# A minibinder on the strands of a Niallia FxLYD domain-containing protein

The target was an FxLYD domain-containing protein from Niallia: MWNSVTNDTSVATVATNTPKTSKGTLVLEDTNCKSDGEYTYMTGFVKNIDDYSHSFIELKGVLKDSQGNVLNTETTYAVGSEQLQPNERKDYEIMMQTVEGSSDCSYSISNFD

The starting design was a 63-residue minibinder: VNPADEGMTKDELLEEMARLLRENPFRFSRSEVETFERMRADPGVSYEDVRRLYRYVVRKVRQ

Backbone model:
Amino acid sequence: MWNSVTNDTSVATVATNTPKTSKGTLVLEDTNCKSDGEYTYMTGFVKNIDDYSHSFIELKGVLKDSQGNVLNTETTYAVGSEQLQPNERKDYEIMMQTVEGSSDCSYSISNFD
Amino acid sequence: VNPADEGMTKDELLEEMARLLRENPFRFSRSEVETFERMRADPGVSYEDVRRLYRYVVRKVRQ
Repeated sequence: MWNSVTNDTSVATVATNTPKTSKGTLVLEDTNCKSDGEYTYMTGFVKNIDDYSHSFIELKGVLKDSQGNVLNTETTYAVGSEQLQPNERKDYEIMMQTVEGSSDCSYSISNFD
Repeated sequence: VNPADEGMTKDELLEEMARLLRENPFRFSRSEVETFERMRADPGVSYEDVRRLYRYVVRKVRQ
């Protein structure tokens, strides 16, 4: 008589809400970087992936050369005093003077409430 | 330079920001101008929000 009804006890996968460490609060989507020869435009959307709203969302754009040297920087408030709700996104534009020799654009979220 | 906003009323902060934005058109994006215009058009905007934007505007101009 074979009694094989006992399943292996798997370690329960406990979804712990540990303190967020490296989770994104805000993310940039559809980033694009174009120059008209005089000005460089860094565009995209900032999306709130957090559980609560955020405001005064400051972004920083950086022009670099092929060696990673910073050639220019500029900031924008993509969102001011209004609230960006969870799962909402807002378009942004950072405009800066084009620098000859630039080959790369990088972006960061430098401040938010 | 003195504390940027010391002794200024909400209306004075808004007027000075208008000047700084006009004098520095390359430094401020459409979203920043829209934020300012929204604040200017809202009589209920908090002093603290206006002061927050003013300090940001001054900081950018002085860079």

The site centered on a target strand running from E74 to V79, with aromatic surface at Y77 and nearby F56, and acidic residues such as E58, E82, D91 and D113 around it. The binder met it with a loop, helix 2 and helix 3. All structures and binding effects here are model predictions, and experiments might show something different.

Each candidate was built on the baseline, meaning the best design up to that point, and compared with it. Substitutions always refer to the binder.

## The central strand and its flanks

We began with E32N+Y56L, and predicted affinity decreased sharply. On helix 3, Y56 had rested against target E58, T76 and Y77 and hydrogen-bonded to T75; leucine kept only the Y77 contact. On helix 2, N32 bonded to target T76 but gave up the glutamate's bond to the Y77 backbone. Both helices seemed to loosen their hold on the strand.

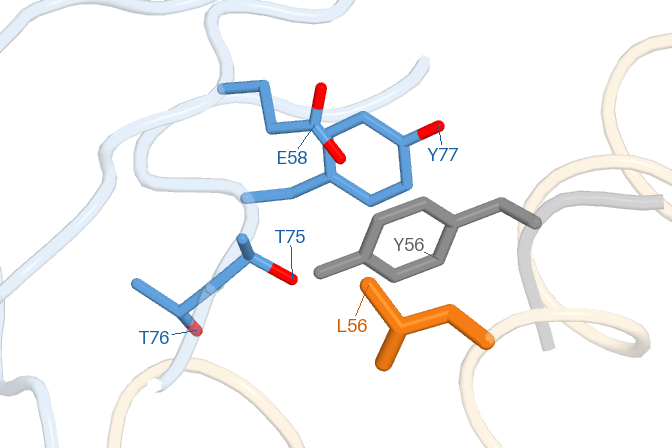
Y56L beside target E58, T75, T76 and Y77, with the old side chain in gray, the new in orange and target residues in blue. Only one of the repeated predictions is pictured each time, with dashes for its possible hydrogen bonds; only those that persist from model to model count as bonds in the text.

For M39P+R52E, predicted affinity was essentially unchanged. Proline at 39, in helix 2, left target F56 and only grazed S81. E52, in helix 3, lost the arginine's salt bridge to target D113, but stayed against F56 and hydrogen-bonded to Y77. The lost contacts were apparently dispensable or compensated, and the baseline stood.

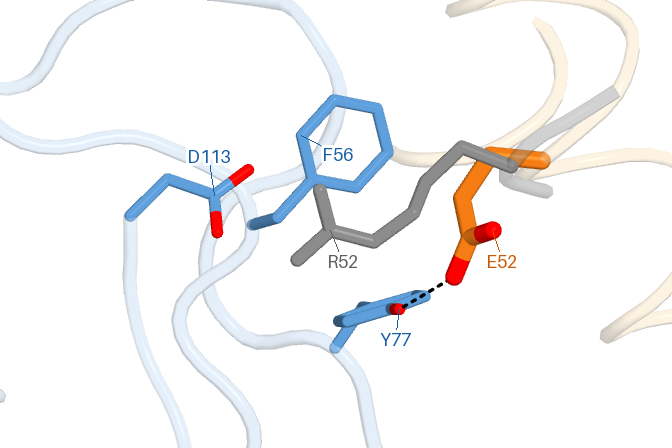
R52E with target F56, Y77 and D113.

Y56S+K60E was predicted to diminish binding greatly, and the binder could not be placed reliably. Serine removed the ring lying along the strand. K60, further along helix 3, had paired with target E74 and bonded to the T75 backbone, so a glutamate there might be repelled.

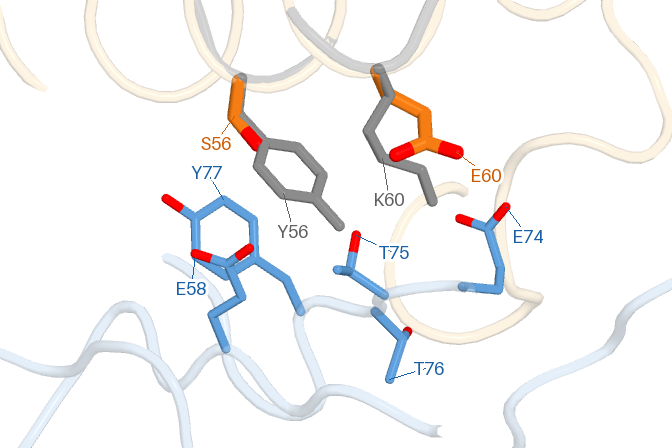
Y56S+K60E laid onto the earlier design's pose, with target E58, E74, T75, T76 and Y77.

The predicted effect of S31I+D49E was strongly negative. On helix 2, isoleucine touched target Y77 but lacked the hydroxyl with which serine had bonded to its backbone. On helix 3, D49 had sat against target F56 and S81, whereas the longer glutamate merely brushed F56. Keeping the charge had not kept the fit.

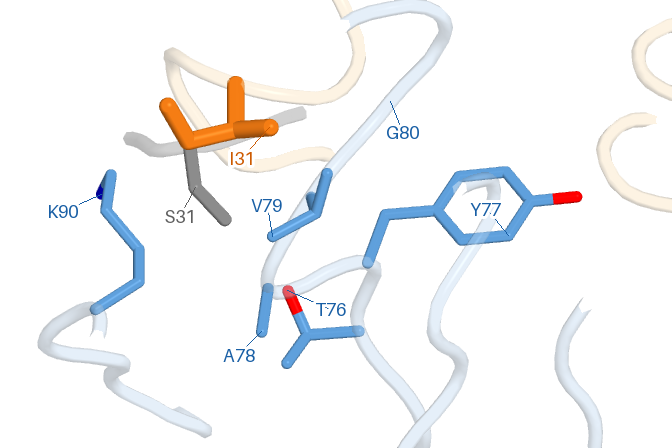
S31I among target T76, Y77, A78, V79, G80 and K90.

## Around the aromatic pair, F56 and Y77

With R52K+L53F, predicted affinity increased. Lysine preserved the arginine's contact with target F56 and its salt bridge to D113. Next door in helix 3, L53 had reached only target Y77, while phenylalanine reached both Y77 and F56. A ring spanning the two aromatics was the likelier source of the gain, though it was not tested alone. This candidate became the baseline.

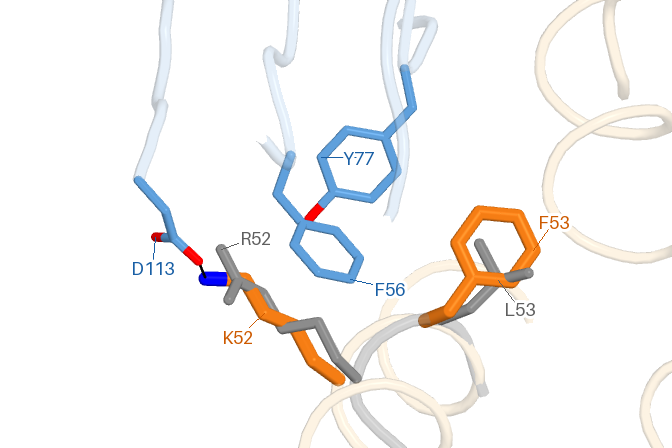
R52K+L53F with target F56, Y77 and D113.

Next came K52L+Y56R, for which predicted affinity decreased steeply and the docking was uncertain. Leucine could not continue the salt bridge to target D113, but the earlier glutamate at 52 had been tolerated without it. That cast more suspicion on replacing Y56, which in this baseline bonded to target T75 and the backbone of T76 and Y77.

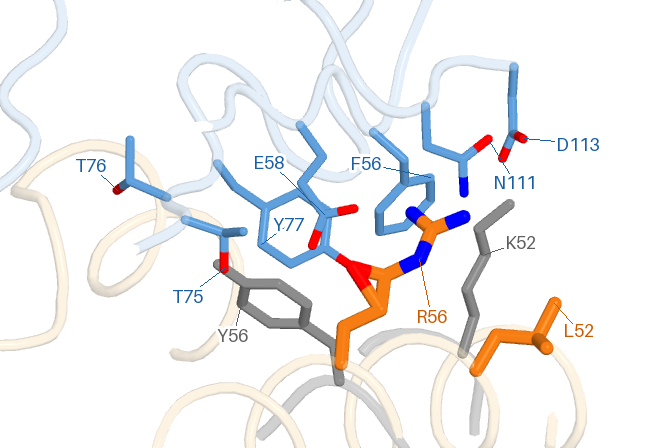
Y56R+K52L near target F56, E58, T75, T76, Y77, N111 and D113.

E32V+M39L, both in helix 2, had a large negative predicted effect and yielded no dependable complex. E32 had lain against target T76 and Y77 and bonded to the Y77 backbone, while M39 had touched F56. Valine is short and a poor helix former, which may have mattered, but there were no trustworthy new contacts to check.

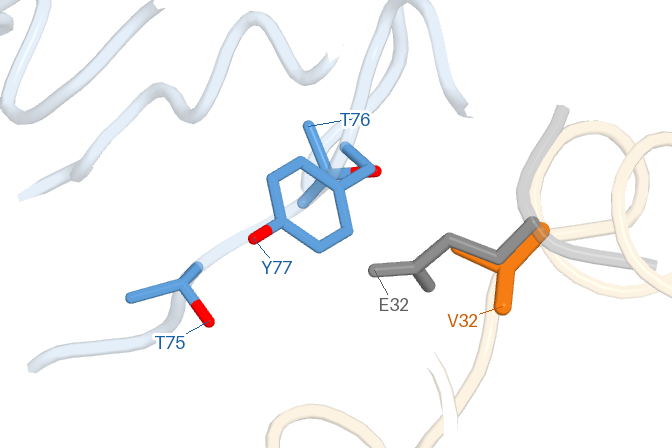
E32V laid onto the earlier design's pose, beside target T75, T76 and Y77.

R27Y+Y56I was predicted to diminish binding severely, again leaving the binder's position unresolved. Tyrosine at loop position 27 removed the charge that had paired with target E74. Isoleucine at 56 offered hydrophobic bulk, but no hydroxyl for the polar groups of the strand.

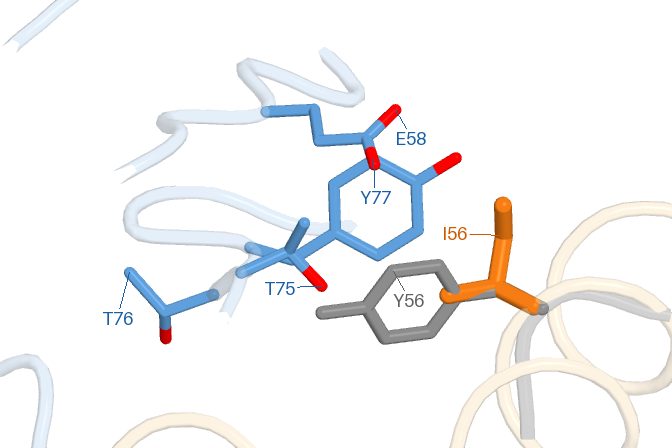
Y56I laid onto the earlier design's pose, with target E58, T75, T76 and Y77.

When F53I+K60T was tried, predicted affinity decreased greatly, and no convincing arrangement emerged. Isoleucine removed the ring spanning target F56 and Y77. Threonine, short and neutral, was unlikely to replace the lysine's links to target E74 and T75. Either could have unsettled helix 3.

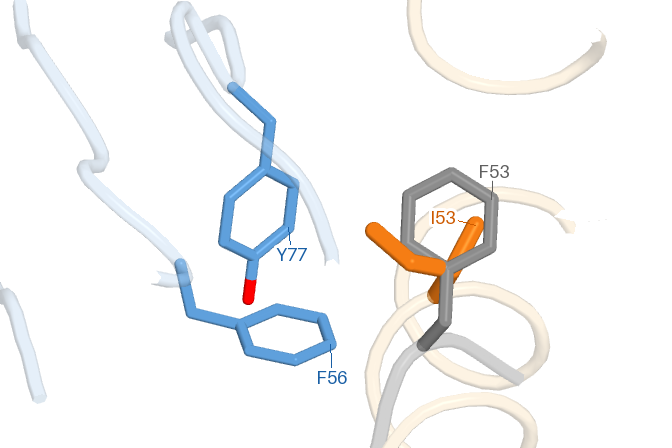
F53I with target F56 and Y77.

## Helix 2 and the neighboring strand

S31K+E32L was predicted to boost binding. Position 31 left target Y77 and A78 for the neighboring strand, where lysine formed a salt bridge with D91 and lay against E93, despite the like charge of K90 nearby. Leucine kept a nonpolar contact with target Y77, and binder T35 now bonded to that residue's backbone. Trading an acid for a base plausibly suited this acidic surface, and both substitutions were carried forward.

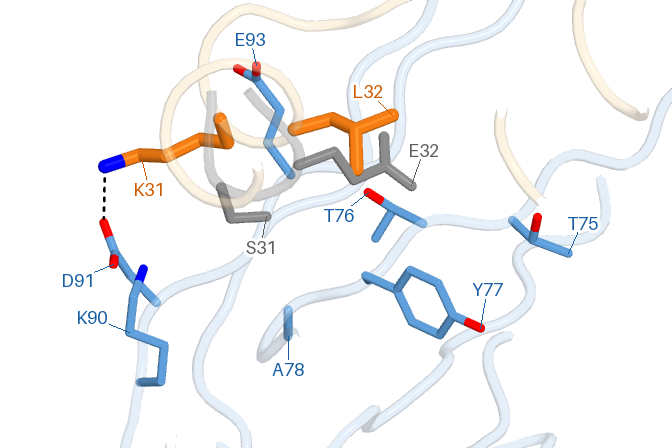
S31K+E32L with target T75, T76, Y77, A78, K90, D91 and E93.

For R38K+Y56S, the predicted effect was heavily negative. On helix 2, R38 had formed a salt bridge with target E82, which lysine only just reached. Serine at 56 still touched target Y77 but lost the tyrosine's hydrogen bonds to T75 and T76. It had a hydroxyl, but presumably too short a reach to use it.

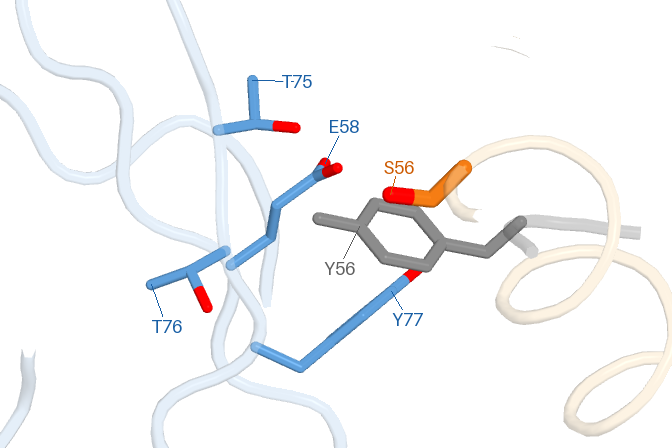
Y56S beside target E58, T75, T76 and Y77.

K31R+L32F brought a large decrease in predicted affinity, and the binder docked differently. R31 left target D91 and E93 to pair with E74 and bond to the T73 backbone. F32 also moved to target E74, away from Y77. The larger side chains may not have fitted the earlier arrangement, and the new salt bridge did not appear to make up for leaving it.

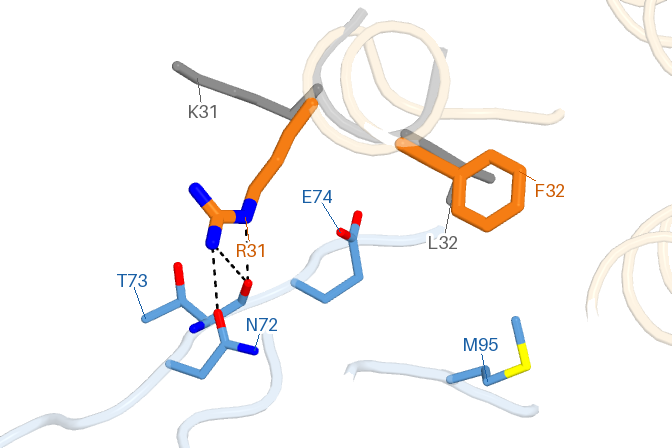
K31R+L32F with the old binder laid onto the new pose, near target N72, T73, E74 and M95.

With K31A+D49Y, predicted affinity also decreased sharply in an altered binding mode. Alanine lost the salt bridge to target D91 and only skimmed E74. Y49 sat against target E38, Y39 and Q97, hydrogen-bonding to the last two, instead of against F56 and S81. These contacts belonged to a different placement, so they were no addition to the old interface.

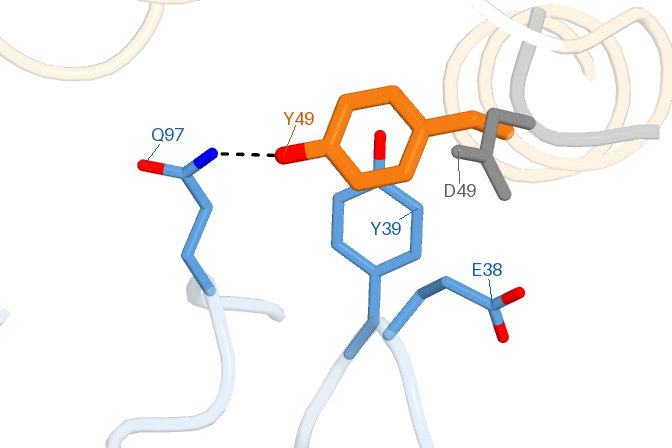
D49Y with the old binder laid onto the new pose, beside target E38, Y39 and Q97.

T35L+Y56R was predicted to diminish binding markedly, with no reliable placement. On helix 2, T35 had bonded to the target's Y77 backbone and touched V79; leucine added bulk and removed the hydroxyl. Arginine at 56 might seem a natural partner for target E58, but as before, it showed no sign of standing in for the tyrosine.

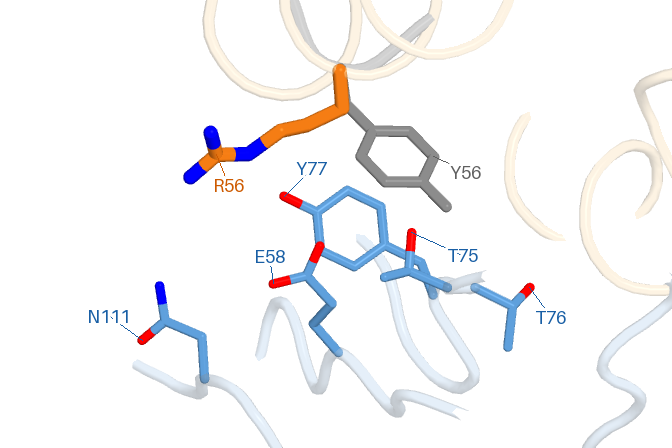
Y56R laid onto the earlier design's pose, with target E58, T75, T76, Y77 and N111.

## The rim of the site and the strand within it

S29H+D49W had a strongly negative predicted effect. In the loop, histidine kept the serine's contact with target M95 and added a bond to the E93 backbone. Tryptophan stayed on target F56, leaving S81 and bonding to D113. Meanwhile binder T35, M39 and K52 lost their packing against target V79, S81 and F56, respectively. The bulkier residues may have gained their own contacts at their neighbors' expense.

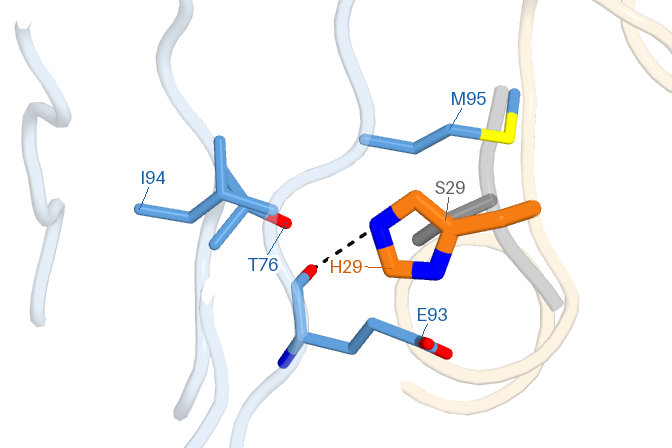
S29H with target T76, E93, I94 and M95.

Predicted affinity increased with T35V+R38N. Valine, much like threonine in shape, exchanged the bond to the target's Y77 backbone and the V79 contact for packing against Y77. Asparagine still touched target E82, giving up the salt bridge but also the arginine's uneasy closeness to K90. Binder S29 gained a bond to the target's E93 backbone. Nonpolar packing and less repulsion may both have helped, and this became the baseline.

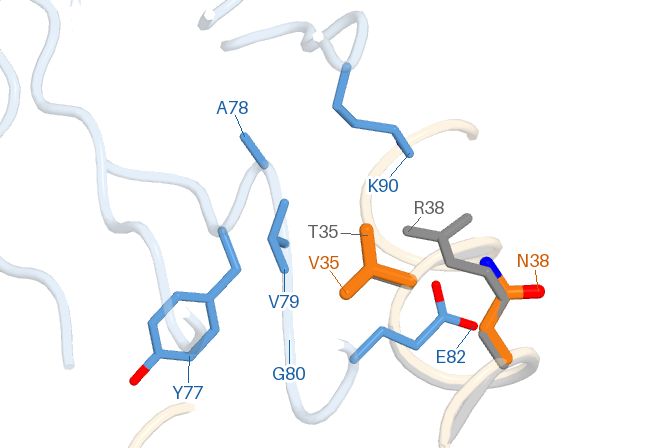
T35V+R38N among target Y77, A78, V79, G80, E82 and K90.

F26R+K52R made little difference to predicted affinity. In the loop, arginine stayed against target Y39, as phenylalanine had, and added a hydrogen bond. R52 reproduced the lysine's contacts with target F56 and D113, which supported the idea that F53 had driven the earlier gain. The baseline was kept.

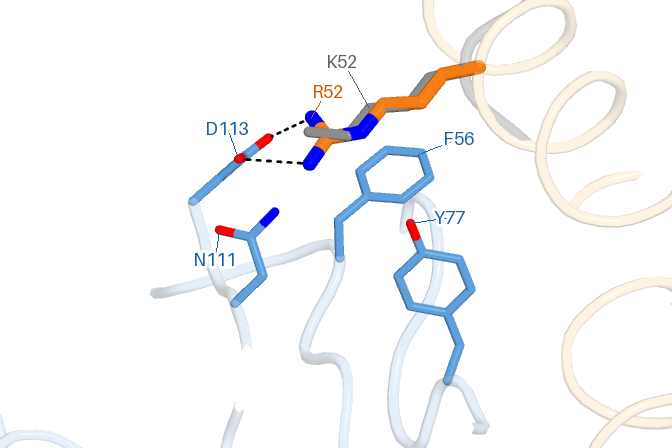
K52R with target F56, Y77, N111 and D113.

The predicted effect of F26R+K31S was roughly neutral, so neither was adopted. R26 again lay against target Y39. Serine lost the salt bridge to target D91 but bonded to the E93 backbone, and binder R30 took over D91, although R27 let go of E74. A neighbor could apparently cover for the lysine.

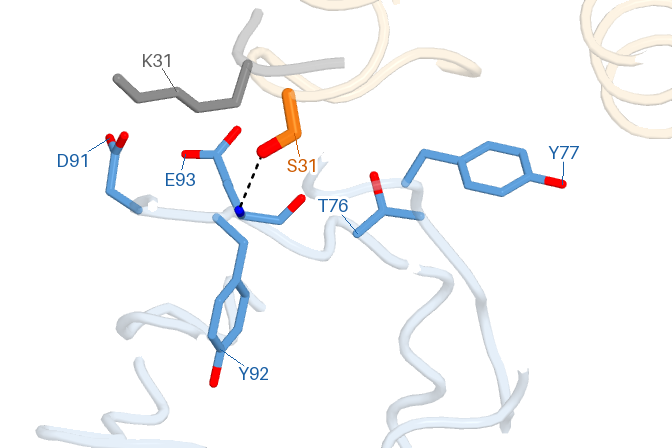
K31S with target T76, Y77, D91, Y92 and E93.

L32I+Y56E was predicted to diminish binding greatly. Isoleucine, branching closer to the backbone, made only faint contact with target T76 and Y77, where leucine had nestled against Y77. Glutamate lost the tyrosine's packing and hydrogen bonds along the strand, and put a negative charge near target E58, probably adding repulsion.

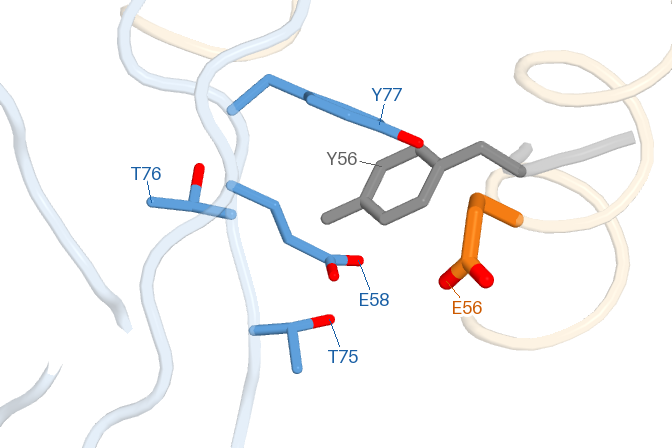
Y56E beside target E58, T75, T76 and Y77.

## The interface as a whole

The best design carried S31K+E32L+T35V+R38N+R52K+L53F. Its modelled interface was confident, and its predicted affinity had increased greatly over the start.

Its sequence was: VNPADEGMTKDELLEEMARLLRENPFRFSRKLVEVFENMRADPGVSYEDVRKFYRYVVRKVRQ

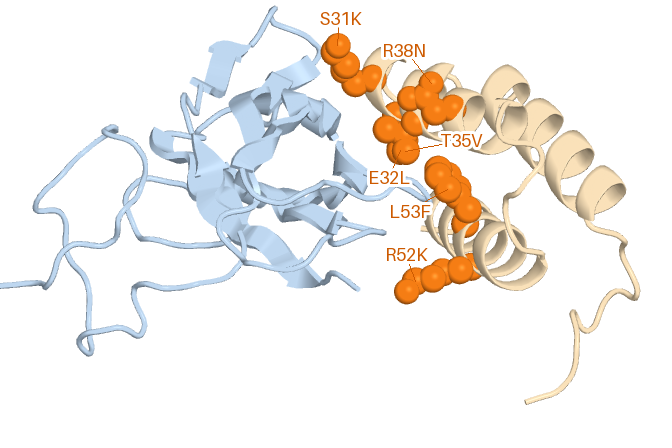
The whole final complex, with the target in pale blue, the binder in pale orange and side chains that differ from the start as orange spheres.

What did this target want? Above all, the predictions favored tyrosine at binder position 56, with a ring to lie against target T76 and Y77 and a hydroxyl able to reach the strand's polar groups. Every candidate that replaced it suffered a large predicted loss, though each also carried another substitution. They also favored nonpolar packing around target Y77, from leucine at 32, valine at 35 and a phenylalanine at 53 that reached target F56 as well.

At the acidic rim, the favored design had basic side chains: R27 and K60 at target E74, K31 at D91, K52 at D113 and R59 at E58. Position 60 was never changed without a large predicted loss, and 59 went untested. Positions 26 and 52 were more forgiving, and serine could serve at 31. Near target E82 and K90, a neutral asparagine at 38 sufficed.

The predictions argued against anything larger than aspartate at 49, against short, beta-branched or aromatic replacements at 32, and against acids facing target E58 or E74. Because the substitutions came in pairs, these preferences remained inferences about what the predictions favored.